The target is the 23S rRNA methyltransferase RlmB from a gammaproteobacterium: MKKNSSKDNVVGIHAVRILLKIRPFDIYEIYLSDKDSKKFSDISYEAEKNNITIQKISNEKIFNITNVKSHQGVLAIAKKKEDIPEKDLASFLKNKVKNQIVLILDEVSDPRNFGACLRICDAYNVSAVIIKDHDSVNVNETVRKVAAGAVETTPIIKVKNISRAIDVLKKNDYWIYGATDRASDDVNDIIFKNPIALIIGGESSGLRKKTLENCDFTLKINMNGVVESLNMAVATGILINTIYSKIK

The starting design is a 90-residue helical minibinder: SSPANEERNRALRAIIKEKVRQLVAAWARWMARGGEDDDPDGLLVDALFDELMELFAELEAGGGYDDSDFAVDARRRRNARERMREAARR

The two are predicted to dock like this:
């Protein structure tokens, strides 16, 4: 088992294809299963083109390295992708195009929820995801597998304080929309002001009162059943799809 | 605080709650039409904010404070309205 936390273990055929496309020079080596070699032919070709070492190993060894069963017979070892720090948020925002969406996750600890949110962000060209740098899930093998390459395409910005990040967004002309089931406005009925920052509440408690106070507007998903809340990633998907459709 | 102050503060909080309810309804209609500055519901929202700020000040002068969900929501909306006015002047 490798001890070096300065490296990314990227598993899965699609995630490794994206890694090869986005940052091939950060890849140290690729491990391919010694079974079913034809399904890796495009990965093998791109790796050789970029002078990346390929080694064949067993599926069991890939699992032992990554602790991920659904690795699809592919592992890339790469330089750790660095998150964008809070001090760079303002400059990041200045280089963005009109009608941008930024996602804020007020609290995220489940790697499956985080990975799914990243995947949604990639699908809808969300410009960045903002999370707290303390007590939040880190990008790990599970997040990368679930995100299916979206870790590479979606900027992740780690901030110490969500309220301070909101202030920076406001100073950069972003309109802040907080998602809460206590809102009076259905997301489908909103005429959005651009550019947009959407805040999704925590997995366990929804939006905190202080975060809600810092929002310009609030919105909800109108629900008719007995269910008290939606999974964070499900809510994110519904909201991002609706917002994307309304501002394009 | 005196019994007279507590009764007065209770009455003020009730008035505040009703004004916030009116604010929320006017705001919803206004936003559904795009939130334009010259919209009649936007003008109503502005008038309700003026009234609410006076009521909050009166409550605080009597030693009270309203940190209910209604009051917090009203203050959030007021801040958003100020941002909207500033953006419209550009």
């Amino acid at each position: 088992m490798k001890k070096n936390s300065s490296k990314d273990n990227v598993v899965g055929i699609h995630a490794v294809r994206i890694l090869l496309k986005i940052r091939p020079f950060d890849i140290y080596e690729i491990y391919l299963s010694d079974k079913d070699s034809k399904k890796f032919s495009d990965i093998s070709y791109e790796a050789e083109k970029n002078n990346i070492t390929i080694q064949k190993i067993s599926n069991e060894k890939i699992f032992n390295i990554t602790n991920v069963k659904s690795h699809q017979g592919v592992l890339a070892i790469a330089k750790k992708k660095e998150d964008i720090p809070e001090k760079d948020l303002a400059s990041f925002l200045k280089n963005k195009v009109k009608n941008q969406i930024v996602l804020i996750l007020d609290e995220v600890s489940d790697p499956r929820n985080f990975g799914a949110c990243l995947r949604i962000c990639d699908a809808y060209n969300v410009s960045a995801v903002i999370i707290k740098d303390h007590d939040s899930v880190n990008v790990n093998e599970t997040v990368r597998k679930v995100a299916a390459g979206a870790v590479e395409t979606t900027p992740i910005i780690k901030v110490k304080n969500i309220s301070r990040a909101i202030d920076v967004l406001k100073k950069n002309d972003y309109w802040i929309y907080g998602a809460t089931d206590r809102a009076s406005d259905d997301v489908n009925d909103i005429i959005f002001k651009n550019p947009i920052a959407l805040i999704i509440g925590g997995e366990s408690s929804g939006l905190r009162k202080k975060t809600l106070e810092n929002c310009d507007f609030t919105l909800k998903i109108n629900m008719n059943g007995v269910v008290e809340s939606l999974n964070m990633a499900v809510a994110t998907g519904i909201l991002i799809n609706t917002i994307y459709s309304k501002i394009k | 605080s005196s019994p007279a102050n507590e009764e007065r503060n209770r009455a003020l909080r009730a008035i505040i709650k009703e004004k916030v309810r009116q604010l929320v309804a006017a705001w919803a209609r206004w936003m559904a039409r795009g939130g334009e500055d010259d919209d009649p519901d936007g003008l109503l929202v502005d008038a309700l904010f003026d009234e609410l700020m006076e009521l909050f000040a009166e409550l605080e002068a009597g030693g009270g404070y309203d940190d209910s969900d209604f009051a917090v929501d009203a203050r959030r909306r007021r801040n958003a309205r100020e941002r909207m006015r500033e953006a419209a002047r550009r």

The site combines the target's strand residues W175, F217 and T218 with a charged surround that includes K170, D173, R182, K209, E213 and D216. The binder meets it mainly through helix 3. All complexes here are modeled, so structures and binding outcomes alike are predictions rather than measurements.

Substitutions always refer to the binder, and each variant is made from the template, the best design so far.

## Variant 1: G35K, D67L, R83E

Loop residue G35 has no stable contact, while D67 makes a backbone hydrogen bond with target K209. R83 lies against target K170, W175 and D216, hydrogen-bonds to the backbone of K170 and Y174, and forms a salt bridge with D216. Predicted affinity is severely compromised, and no reliable pose emerges. Placing a negative charge beside D216 is a plausible cause, though the three effects cannot be separated.

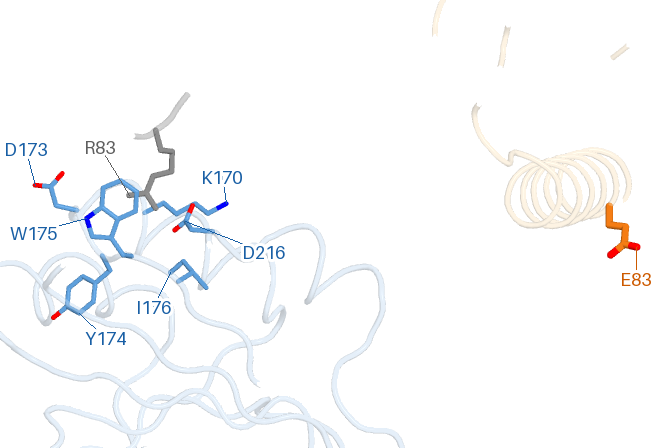
R83E overlaid on the template pose, with the old side chain gray, the new one orange, and target K170, D173, Y174, W175 and D216 blue. These views use one predicted model apiece and draw its polar contacts as dashes; only those that persist from model to model count as bonds in the text.

## Variant 2: R83K

This substitution keeps the positive charge that pairs with target D216. Modeled binding is sharply reduced, with no dependable placement of the binder. Charge alone seems insufficient: lysine's amine probably cannot span the backbone and carboxylate partners that arginine's broad guanidinium reaches.

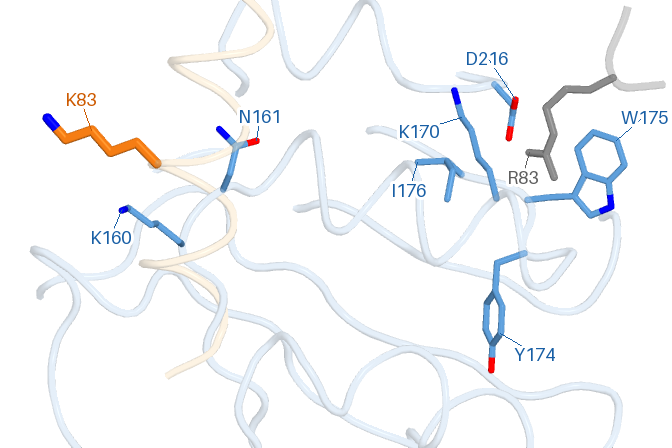
R83K overlaid on the template pose, with target residues including K170, Y174, W175 and D216.

## Variant 3: A28G, M31Q, A80K

In helix 1, A28 has no lasting contact and M31 grazes target I191 and F217; in helix 3, A80 rests on target D216. The variant is predicted to bind far worse, and its position is uncertain. Glycine may loosen helix 1, or the polar replacements may suit the surface around F217 poorly.

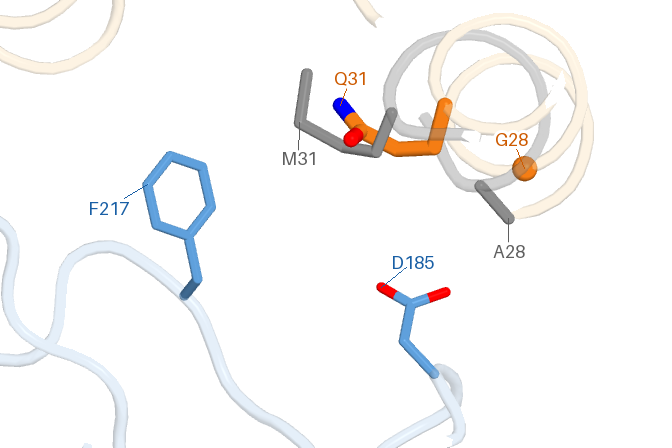
M31Q and A28G overlaid on the template pose, with target D185 and F217.

## Variant 4: F70E

F70 sits early in helix 3 without consistently touching the target. Computed affinity falls steeply, and the complex has no well-defined arrangement. No direct contact explains this, but the ring may support the binder's own fold in a way that glutamate cannot.

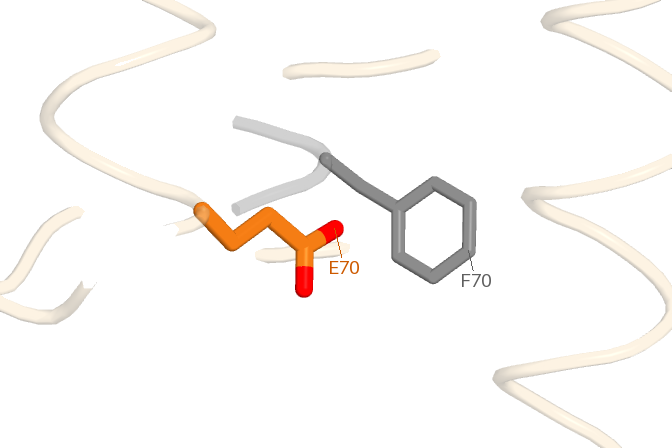
F70E, with no target residue close enough to draw.

## Variant 5: V24S, A32L, A80R

V24 and A32, in helix 1, brush target S184 and I191 respectively, and A80 meets target D216. Predicted binding is greatly reduced, leaving no trustworthy contacts to inspect. As in variant 3, a long cation at position 80 arrives with helix 1 changes, and either could be responsible.

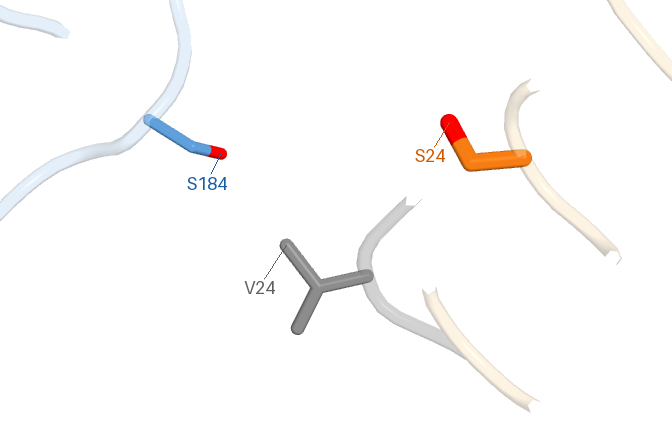
V24S overlaid on the template pose, with target S184.

## Variant 6: D69E

D69, in helix 3, forms salt bridges with target R182 and K209. The variant is expected to bind about equally well, and the template stays. E69 keeps the bridge to R182 but loses the one to K209, suggesting that an acid of either length serves here.

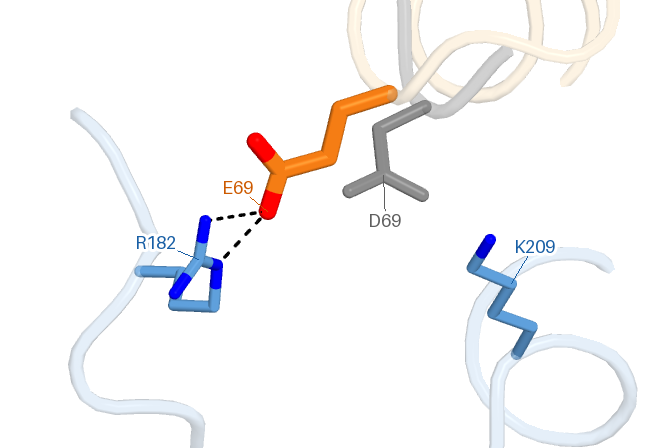
D69E with target R182 and K209.

## Variant 7: R76K, R77I, R83K

Along helix 3, R76 lies across target E213, C215 and T218 and hydrogen-bonds to the D216 backbone. R77 skims target S184, and R83 holds its network around D216. Predicted affinity is badly compromised, with no settled pose. R83K does as much alone, so this says little about the other two.

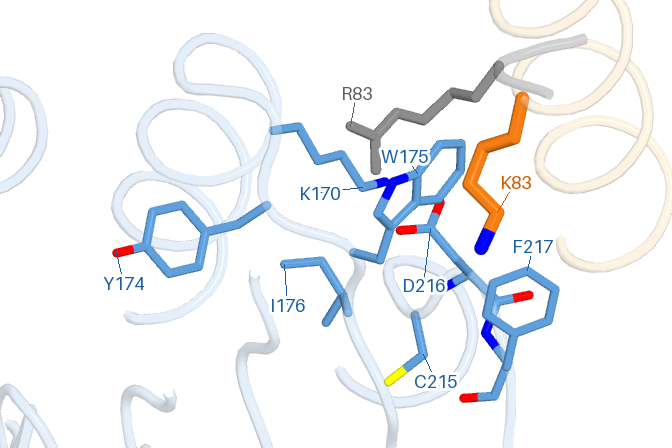
R83K overlaid on the template pose, with target residues including K170, W175, D216 and F217.

## Variant 8: R76A

Alanine removes the long side chain that reaches target E213, C215, T218 and the D216 backbone. Modeled binding drops greatly, and the binder cannot be placed reliably. R76 looks like another anchor, probably supplying both surface coverage and a directional hydrogen bond.

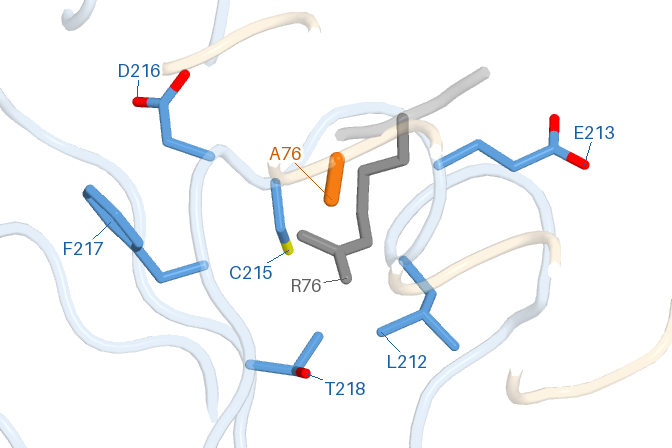
R76A with target L212, E213, C215, D216, F217 and T218.

## Variant 9: R76K, R83N, R90Q

Both anchoring arginines change, along with terminal R90, which pairs with target D173. The variant binds far worse in the prediction and has no convincing pose. Asparagine is probably too short to replace R83 and lacks its charge, but no single effect is isolated.

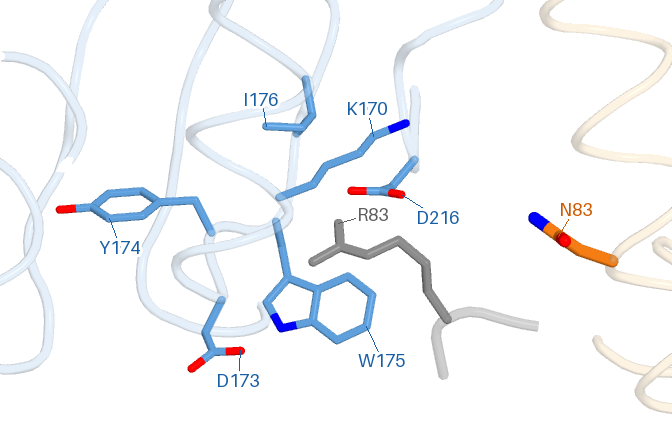
R83N overlaid on the template pose, with target residues including K170, D173, Y174 and D216.

## Variant 10: A80L

A80 lies between the anchors on the same helical face, its methyl group against target D216. Predicted affinity is improved, and this variant becomes the template.

L80 keeps the D216 contact and reaches target F217, where burying a nonpolar side chain against the ring is the likely gain. Elsewhere, binder R75 gains packing and a salt bridge with target E213, and D69 settles against target R182. Binder W27 leaves F217, and M84 leaves target W175 and K193, so those contacts appear dispensable once leucine is present.

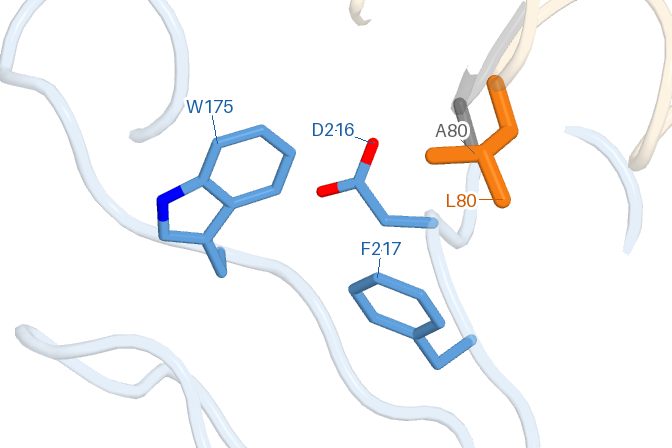
A80L with target W175, D216 and F217.

## Variant 11: L52I

L52 belongs to helix 2 and has no persistent target contact. Computed binding is much reduced relative to the A80L template. I52 also stays off the target, and the one added contact, binder V72 with target L212, does not explain the loss. Isoleucine's branching near the backbone may disturb the binder's helical packing.

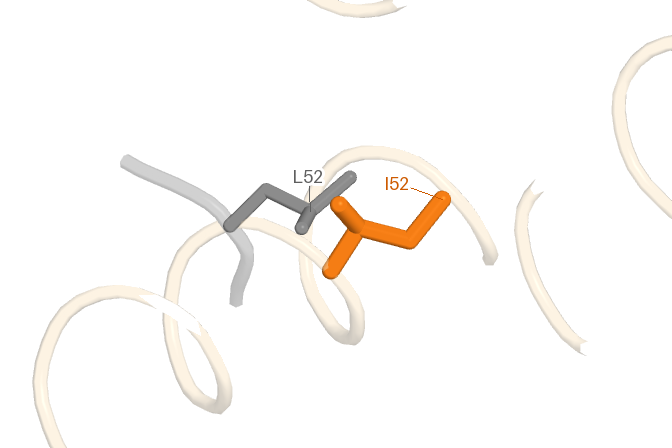
L52I, with no target residue near enough to show.

## Variant 12: V72G, R75L, R83N

V72 rests against target K209 and E213, R75 pairs with E213, and R83 bridges to D216. The variant is predicted to bind far worse, with no clear docking position. Lost packing, lost charges and a flexible glycine within helix 3 could all contribute.

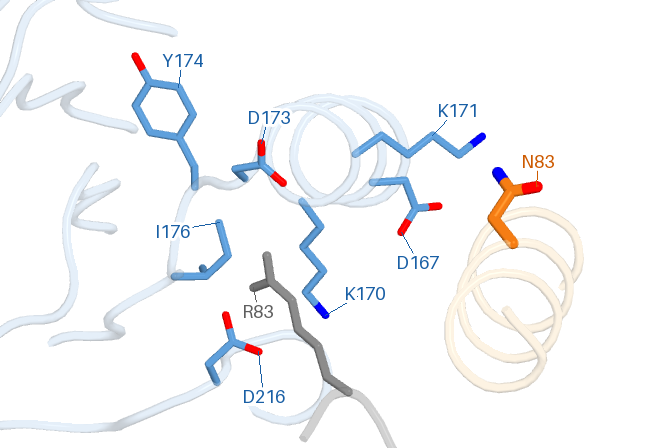
R83N overlaid on the template pose, with target residues including K170, Y174, I176 and D216.

## Variant 13: R8E

This reverses a charge in helix 1, at a position with no regular target partner. Predicted affinity is essentially unaltered, and the substitution is not carried forward. E8 finds no partner either, which probably explains the tolerance.

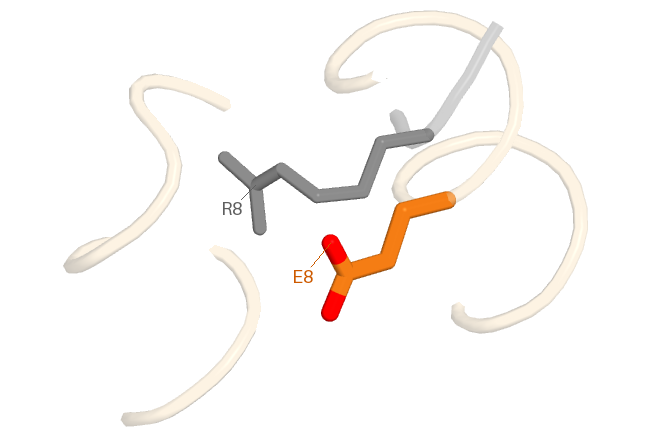
R8E, with no target residue within drawing distance.

## Variant 14: R83Y

An aromatic ring replaces the arginine that engages target K170, Y174, W175 and D216. Modeled binding is heavily reduced, and the pose becomes unreliable. Tyrosine offers a flat surface and lysine a charge, but this position seems to need arginine's combination of shape, charge and hydrogen-bond donors.

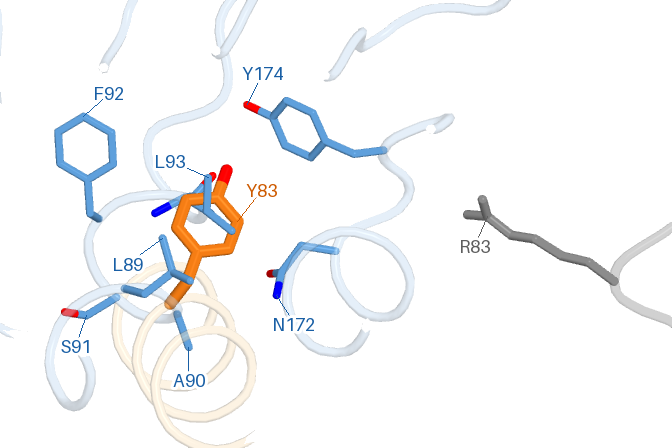
R83Y overlaid on the template pose, with target residues including L89, F92, L93, N172 and Y174.

## Variant 15: R10E, F49L, D73E

R10, F49 and D73 sit in helices 1, 2 and 3 respectively, and none holds a steady contact with the target. The variant is predicted to bind better and becomes the template. The new residues also lack stable contacts, so the gain has no direct explanation. Internal packing, charge balance or glutamate's stronger helix preference over aspartate might help, but no one substitution can take the credit.

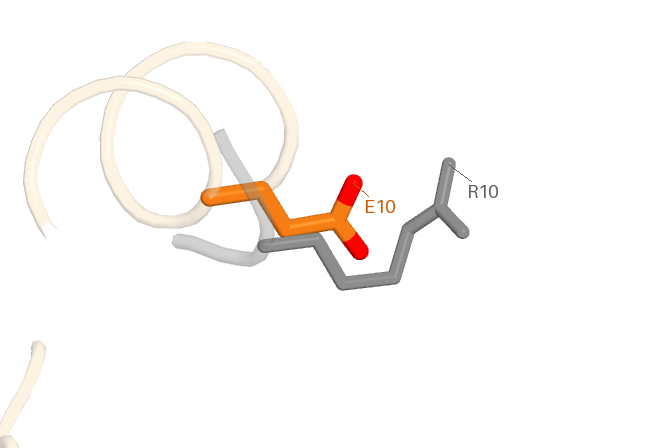
R10E, with no target residue close enough to include.

## The resulting design

The best design carries R10E, F49L, D73E and A80L, and is predicted to bind far better than the start, with a confidently modeled interface: SSPANEERNEALRAIIKEKVRQLVAAWARWMARGGEDDDPDGLLVDALLDELMELFAELEAGGGYDDSDFAVEARRRRNLRERMREAARR

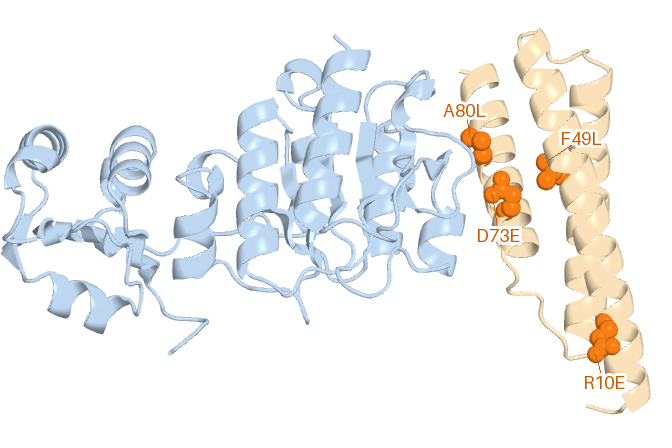
The final complex, with the target pale blue, the binder pale orange and side chains that differ from the start as orange spheres.

## What this target wants

The predictions favor a helix presenting two arginines with a nonpolar residue between them. R76 covers target L212, E213, C215 and T218 and bonds to the D216 backbone. R83 links the target's K170 and Y174 backbone to the D216 side chain. Between them, leucine at 80 reaches target F217 and does better than alanine.

Around this center, the favored design has an acid at 69 for target R182, V72 against target K209 and E213, and R75 and R90 paired with target E213 and D173. Binder D67 and N79 add backbone hydrogen bonds with K209 and E213. Of these supporting positions, only 69 is varied alone, and it accepts aspartate or glutamate.

The predictions argue against replacing R83, even with lysine, or trimming R76 to alanine. Lysine at 76 and long cations at 80 appear only in poorly faring combinations, so they are suspect on weaker evidence. F70 and L52 are also best kept: neither holds the target directly, yet even the conservative L52I carries a large predicted cost.